The target is an N-acetyltransferase domain-containing protein from Peptoniphilus, possibly just one domain of it.

Target sequence: MRGFFIGYKDTKQKRKEKLMNIQNDGKQFYVGDASDPKAFLAYEYVDEHTVRAYHTVTKKEMQGQGMAWKLYAAFMDFVKKENLKVRPDCSYVKKKMEASEEDRPYLAE

The starting binder is a 113-residue nanobody: QVQLQESGGGLVQAGGSLRLSCAASGNSVSTFPMGWYRQAPGKEREFVAAIFRGGTAGYADSVKGRFTISRDNAKNTVYLQMNSLKPEDTAVYYCASLGGSYWGQGTQVTVSS

A model of the two together, with the target as the first chain:
């Protein structure tokens, strides 16, 4: 007699975990498909020590989940780990950085 | 001043593997983030993979799971391991710093069906 069941994982939890998985493809921090992300923060290097953050988008299906903040947090963790400065060419990133004592020193200007 | 030289390109059949090398001189490859870009005829140059100063990597969606970027600091060399190659991977591959200051001359990769 077999003494156990093969468990069936919660598909809703797996889908939520995939959507919360923030990735970096070298040009954006994003969730979902890199070619059509559900939410992203776009960046680019302007020199070897400076990046510009120039666009952030959260599609309607992702709104209300704090996704813009999560993308910002992942971006700033990357900036600090890479010892970079930020040119905030996106108003969301500019406001968040200027309001944060911890993040403000990473402003390029 | 940093100079970058790619090698390891060539002709390979679809499904095959190839490893590209990017030898750096003039500074350590660990000093700044490094990447691979590619350009097919008549197409814009596109990002392929990056290895960041902290050692993590990022990939274009089209190569994720098939390509692996790595760095050997002792040899001052960045690698791109390319597996499960497809004809659409045919391009000139460039090694570069992500800030755009340093570029190699490129190495041709041709994937035949």
């Amino acid at each position: 007699m077999r003494g156990f069941f093969i468990g069936y994982k919660d598909t809703k939890q797996k889908r939520k975990e995939k959507l919360m998985n923030i990735q970096n493809d070298g040009k954006q921090f994003y969730v979902g498909d890199a070619s059509d992300p559900k939410a992203f923060l776009a960046y680019e290097y302007v020199d070897e020590h400076t990046v510009r953050a120039y666009h952030t988008v959260t599609k309607k299906e992702m709104q209300g989940q704090g996704m813009a903040w999560k993308l910002y947090a992942a971006f700033m963790d990357f900036v600090k780990k890479e010892n970079l400065k930020v040119r905030p060419d996106c108003s969301y990133v500019k406001k968040k950085m200027e309001a944060s004592e911890e993040d403000r020193p990473y402003l390029a200007e | 001043q940093v100079q970058l030289q790619e090698s390891g390109g060539g002709l390979v059949q679809a499904g095959g593997s190839l490893r590209l090398s990017c030898a750096a001189s003039g500074n350590s490859v660990s000093t700044f983030p490094m990447g691979w870009y590619r350009q097919a005829p008549g197409k814009e140059r596109e990002f392929v993979a990056a290895i960041f100063r902290g050692g993590t990597a990022g990939y274009a969606d089209s190569v994720k799971g098939r390509f692996t970027i790595s760095r050997d600091n002792a040899k001052n060399t960045v690698y791109l391991q390319m597996n499960s190659l497809k004809p659409e991977d045919t391009a000139v591959y460039y090694c570069a710093s992500l800030g755009g200051s340093y570029w190699g001359q490129g190495t041709q990769v041709t994937v035949s069906s």

The site on the target spans a loop around N24 to G26, a strand and adjoining loop from Y43 to H49, and a helix bearing F78, K81 and E82. Numbering runs sequentially along each chain and follows no antibody scheme. All structures and binding outcomes here are computed, and none come from experiment.

Q: In the binder's CDR3, the backbone of G99 hydrogen-bonds to target E48. True or false: replacing G with V at position 99 weakens predicted binding.

A: False, it is predicted to strengthen, and this design becomes the current lead. V99 rests against target Y45 and D47, plausibly covering surface that glycine cannot. The pose also shifts: binder Y37 and R53 gain hydrogen bonds to the target's D25 backbone and H49 respectively, while binder K64 loses its bond to target Y30. The gain may therefore extend beyond the valine's own contacts.

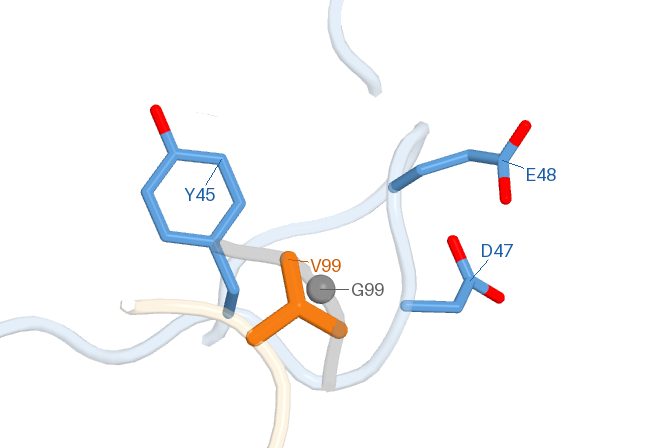
G to V at binder position 99 beside target Y45, D47 and E48, with the old side chain gray, the new one orange and target residues blue. Only one of the repeated predictions is pictured each time, with dashes for its possible hydrogen bonds; the discussion ignores those that don't recur across predictions.

Q: Binder F52, in CDR2, lies against target N24, G26 and F78. What does F to Y at position 52 do to complex formation?

A: It is predicted to leave it essentially unaffected, so the lead stands. Y52 still touches target G26 and F78, and hydrogen-bonds to N24 and the G26 backbone. Those bonds may only repay the cost of taking a hydroxyl out of water.

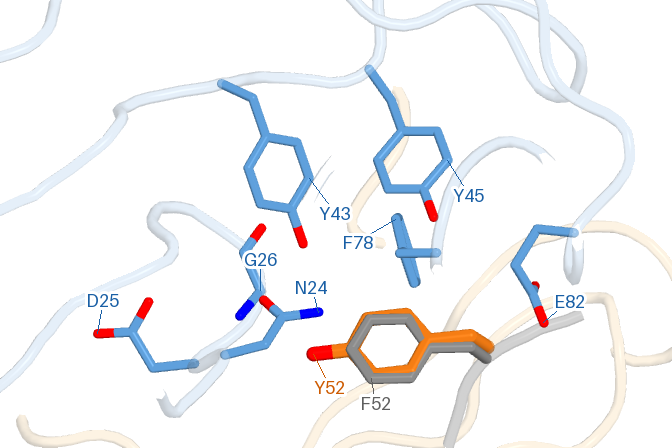
F to Y at binder position 52, with target N24, G26 and F78 among the residues shown.

Q: The backbone of binder G54, also in CDR2, hydrogen-bonds to target E82. Does binding survive G to Y at position 54 intact?

A: Yes, predicted binding is about the same, and the lead stays. Y54 keeps the backbone bond and leans on target E82, but binder R53 loses its bonds to the backbone of target E48 and E82. Gains and losses may cancel.

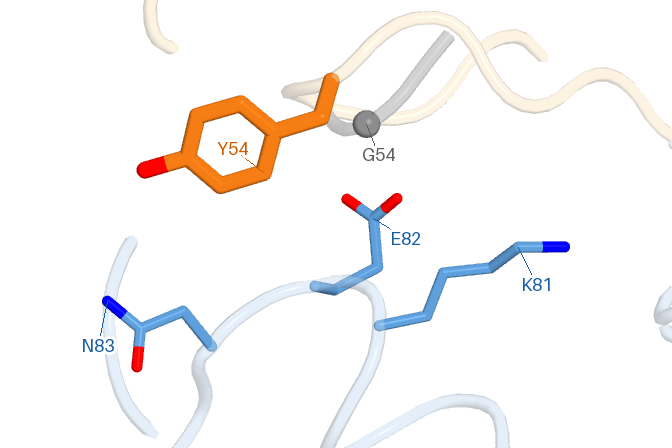
G to Y at binder position 54, near target K81, E82 and N83.

Q: Where does F to G at position 52, removing the binder ring that meets target N24, G26 and F78, land relative to the current lead?

A: Far below it in predicted binding. No reliable bound arrangement emerges, which suggests that the ring is an anchor between the target's loop and helix.

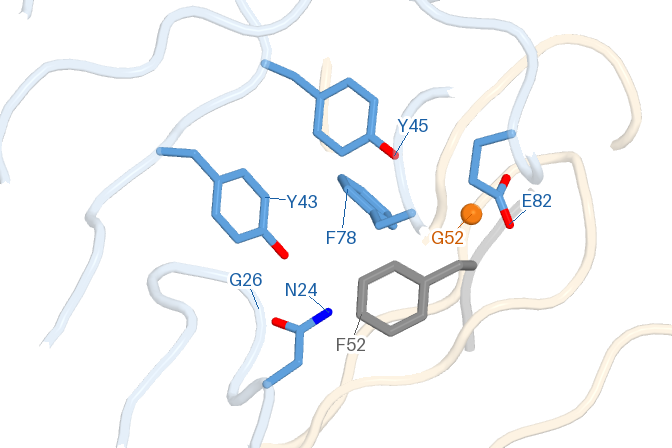
F to G at binder position 52, with target N24, G26, F78 and their neighbours.

Q: Binder L98, in CDR3, sits against target G26 and Y45. How does L to A at position 98 fare against the current lead?

A: It is predicted to fare much worse, with no convincing placement on the target. Alanine is probably too short to supply the nonpolar contact that leucine makes.

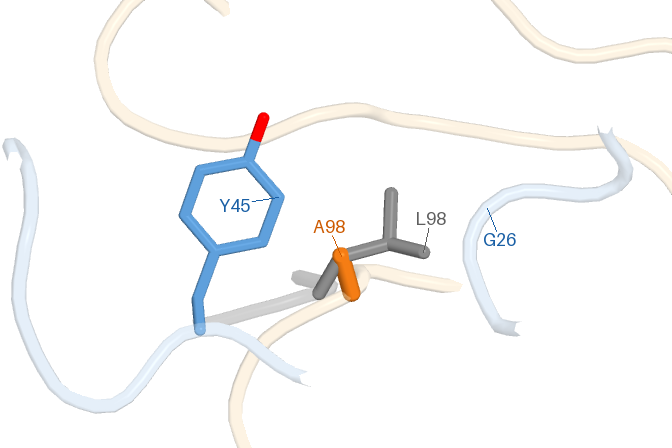
L to A at binder position 98, beside target G26 and Y45.

Q: Binder G58, in CDR2, has no consistent contact with the target. True or false: G to S at position 58 makes the nanobody a weaker predicted binder.

A: False, it is predicted to bind more strongly and becomes the lead, carrying V99 along. S58 hydrogen-bonds to the backbone of target N24. Serine seems to bridge a short gap without crowding it.

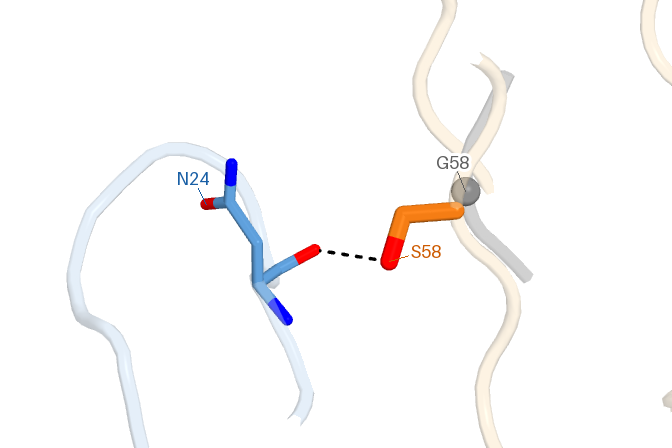
G to S at binder position 58, next to target N24.

Q: Binder F52 still contacts target N24, G26 and F78. What is the expected effect of F to P at position 52 on complex formation?

A: It is predicted to be strongly disfavoured. P52 touches only target E82, and the backbone of binder R53 loses its bond to that residue. Proline lacks the aromatic surface and may also distort CDR2.

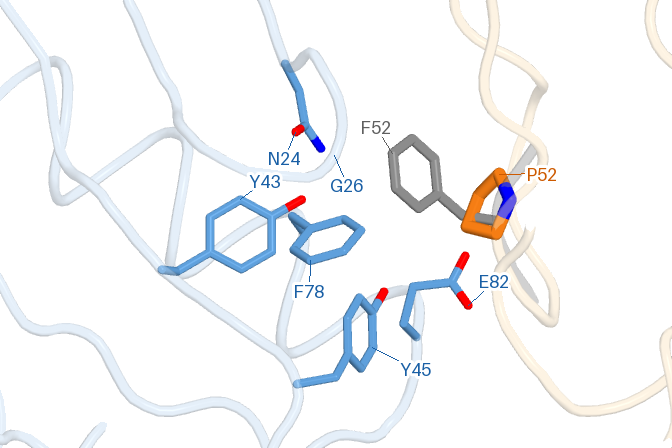
F to P at binder position 52, with target N24, G26, F78 and E82 in view.

Q: Binder T31, in CDR1, only grazes target E48. Does binding come through T to N at position 31 intact?

A: No, it is predicted to weaken. N31 has equally little contact with target E48, while elsewhere binder D61 loses a hydrogen bond to target Q23. The local contacts do not explain the decline.

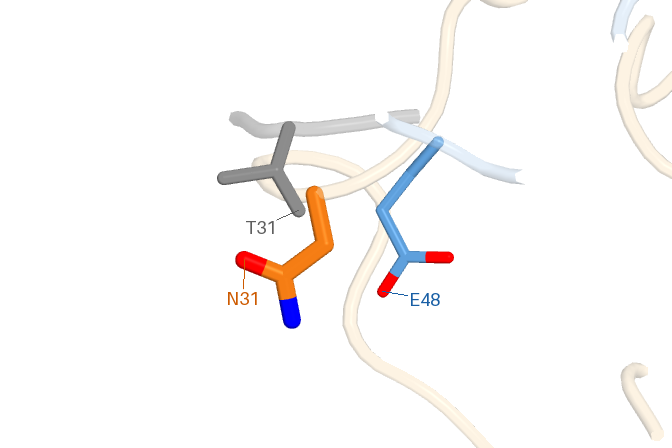
T to N at binder position 31, near target E48.

Q: Binder G55, in CDR2, hardly reaches target E82. Where does G to K at position 55 land relative to the current lead?

A: On par in predicted binding, so it is not kept. K55 makes just as little contact with target E82. A positive charge near an acidic residue apparently adds little when they do not pair.

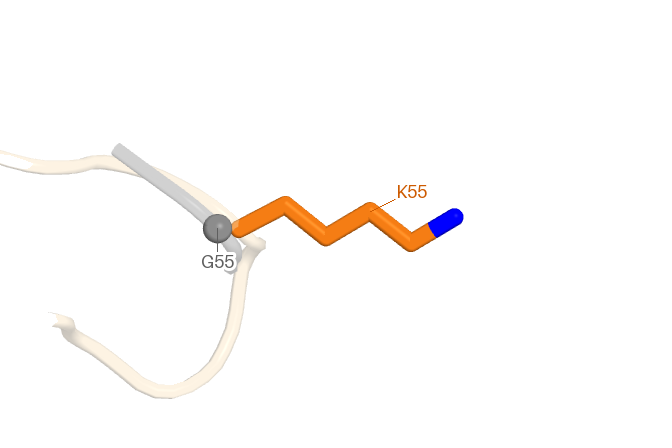
G to K at binder position 55, with no target residue near enough to draw.

Q: Binder T31 lies at the fringe of target E48. How does T to R at position 31 compare with the current lead?

A: It is predicted to fare about equally, and T31 stays. R31 forms a salt bridge with target E48, but binder R53 loses its bond to the target's N83 backbone. That loss may offset the gain, and salt bridges at an interface's edge are often worth little.

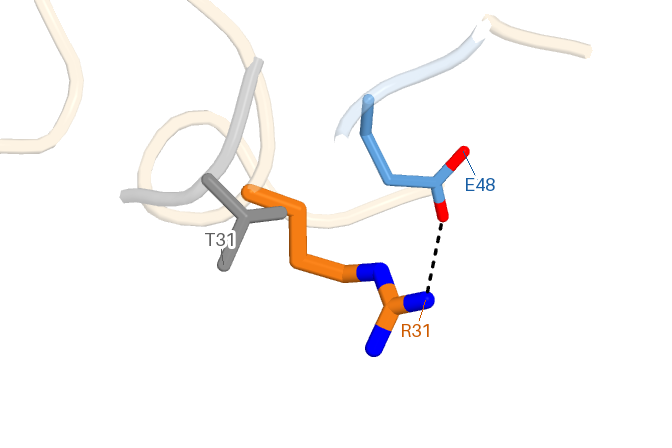
T to R at binder position 31, beside target E48.

Q: True or false: F to L at position 52, where the binder meets target N24, G26 and F78, weakens predicted binding.

A: True, and by a wide margin. The nanobody finds no dependable docking position. Being hydrophobic is apparently not enough here, since branched leucine cannot mimic a broad, flat ring.

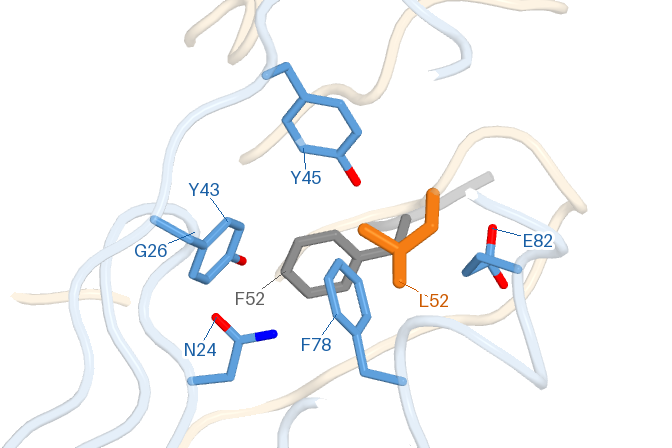
F to L at binder position 52, shown with target N24, G26, F78 and nearby residues.

Q: How should F to A at position 52 affect complex formation, given the binder ring's contacts with target N24, G26 and F78?

A: Complex formation is predicted to be disfavoured, though less severely than with G, P or L. A52 touches target F78 and E82 but misses N24 and G26. Binder R53 loses bonds to target E48 and E82, while binder T56 gains contact with F78 and bonds to E82. This rearrangement may partly compensate for the missing ring.

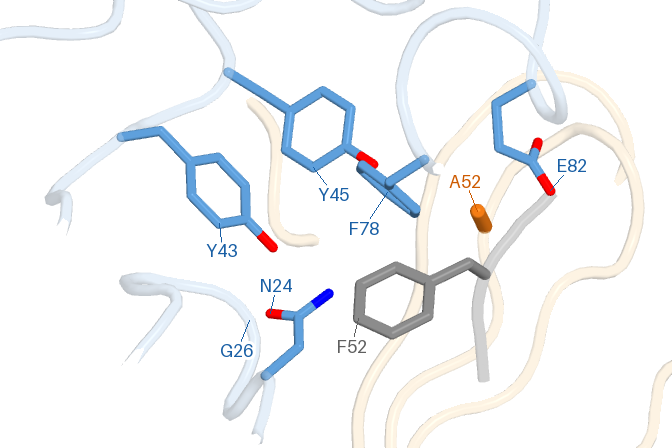
F to A at binder position 52, with target N24, G26, F78 and E82 among those drawn.

Q: Binder V99 rests on target Y45 and D47. Does binding survive V to R at position 99 intact?

A: No, the prediction is weaker binding. R99 keeps contact with target Y45 and hydrogen-bonds to the V46 backbone, but leaves D47 and forms no salt bridge. Binder T56 gains bonds to target E82, while binder R53 loses those to the E82 and N83 backbone. The long side chain probably fits less snugly than valine.

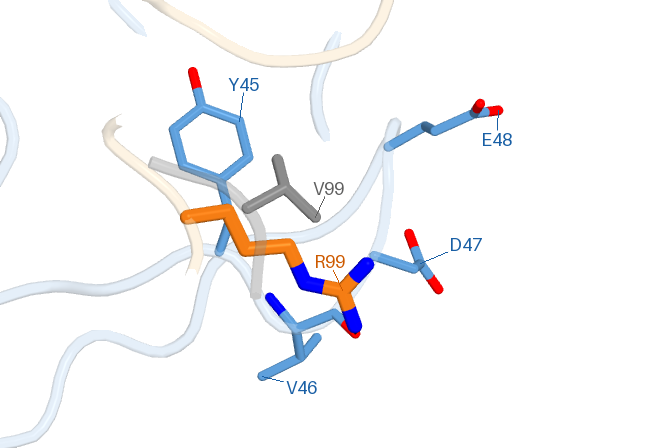
V to R at binder position 99, beside target Y45, V46, D47 and E48.

Q: Binder G54 holds target E82 through its backbone alone. Where does G to S at position 54 land relative to the current lead?

A: Far above it in predicted binding, and it takes over as lead, retaining S58 and V99. S54 keeps the backbone bond and adds a side-chain hydrogen bond to target E82. Its short hydroxyl seems well placed for the carboxylate, whereas tyrosine's is probably held too far out.

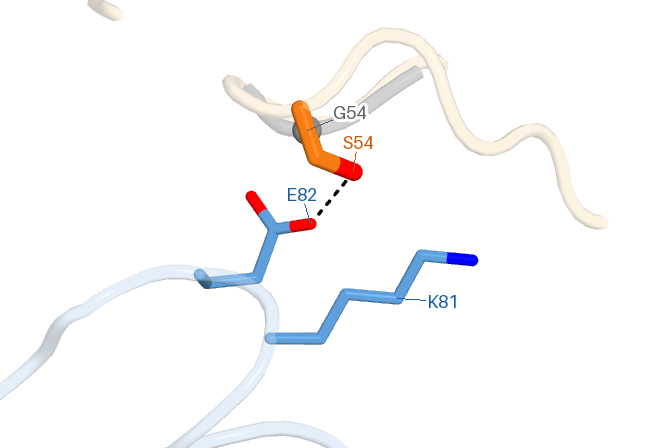
G to S at binder position 54, next to target K81 and E82.

Q: Binder S54 bonds to target E82 through both backbone and side chain. How does S to E at position 54 fare against the current lead?

A: It is predicted to fare worse. E54 retains the backbone bond, but its side chain merely rests against target E82. The likely costs are the lost hydroxyl bond and repulsion between like charges.

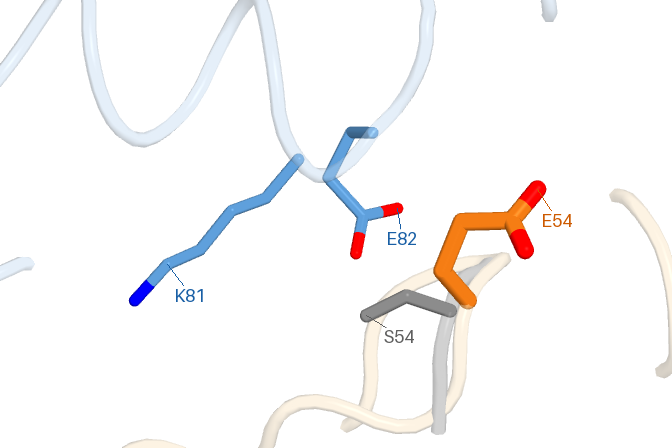
S to E at binder position 54, near target K81 and E82.

Q: Binder S58 hydrogen-bonds to the backbone of target N24. True or false: S to M at position 58 weakens predicted binding.

A: True, it is predicted to become much weaker. M58 makes no lasting target contact, binder F52 comes away from target G26, and binder R53 loses its bond to target H49. Methionine cannot replace the hydroxyl, and its bulk may unsettle CDR2.

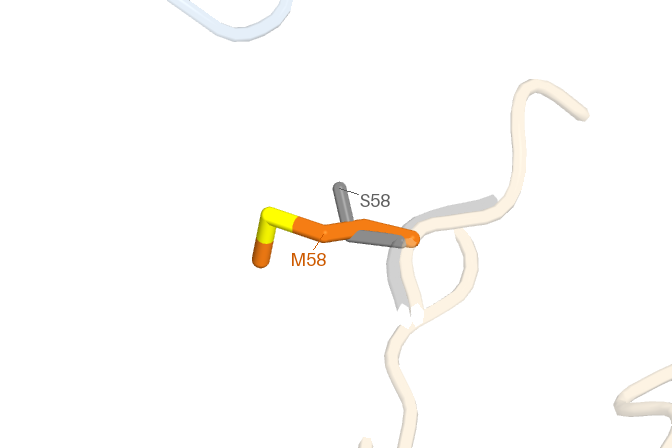
S to M at binder position 58, with the old binder overlaid on the new pose and no target residue close enough to show.

The best design overall combines G to S at position 54, G to S at position 58 and G to V at position 99. It is predicted to bind far better than the start, with a confidently modelled interface.

Final sequence: QVQLQESGGGLVQAGGSLRLSCAASGNSVSTFPMGWYRQAPGKEREFVAAIFRSGTASYADSVKGRFTISRDNAKNTVYLQMNSLKPEDTAVYYCASLVGSYWGQGTQVTVSS

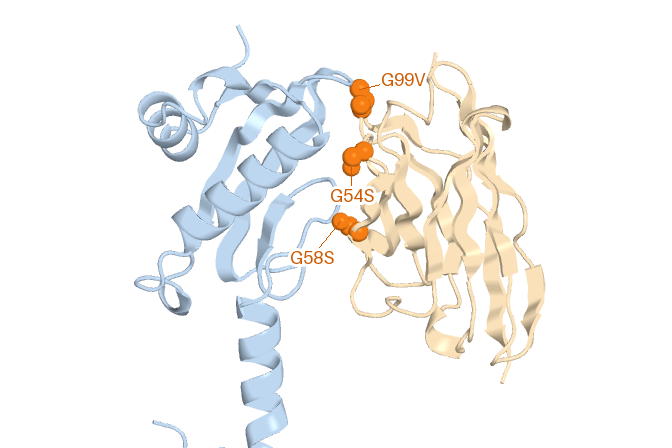
The whole final complex, with the target pale blue, the binder pale orange and the side chains that differ from the start as orange spheres.

Against this target, the predictions favour an aromatic ring, F or Y, at binder position 52, lying against target G26 and F78. They also favour nonpolar side chains in CDR3: leucine at 98 against target G26 and Y45, and compact valine at 99 against Y45 and D47. Small hydroxyl groups suit binder positions 54 and 58, where serines bond to target E82 and the N24 backbone respectively. Binder R53, never itself replaced, links to target H49 and the backbone of E48, E82 and N83, and several poorer designs disturb its bonds.

The predictions argue against non-aromatic residues at binder position 52, trimming L98 to alanine, arginine at 99, an acidic side chain at 54, bulky methionine at 58 and asparagine at 31. Positive charge at the margins, at 31 or 55, brings no predicted gain.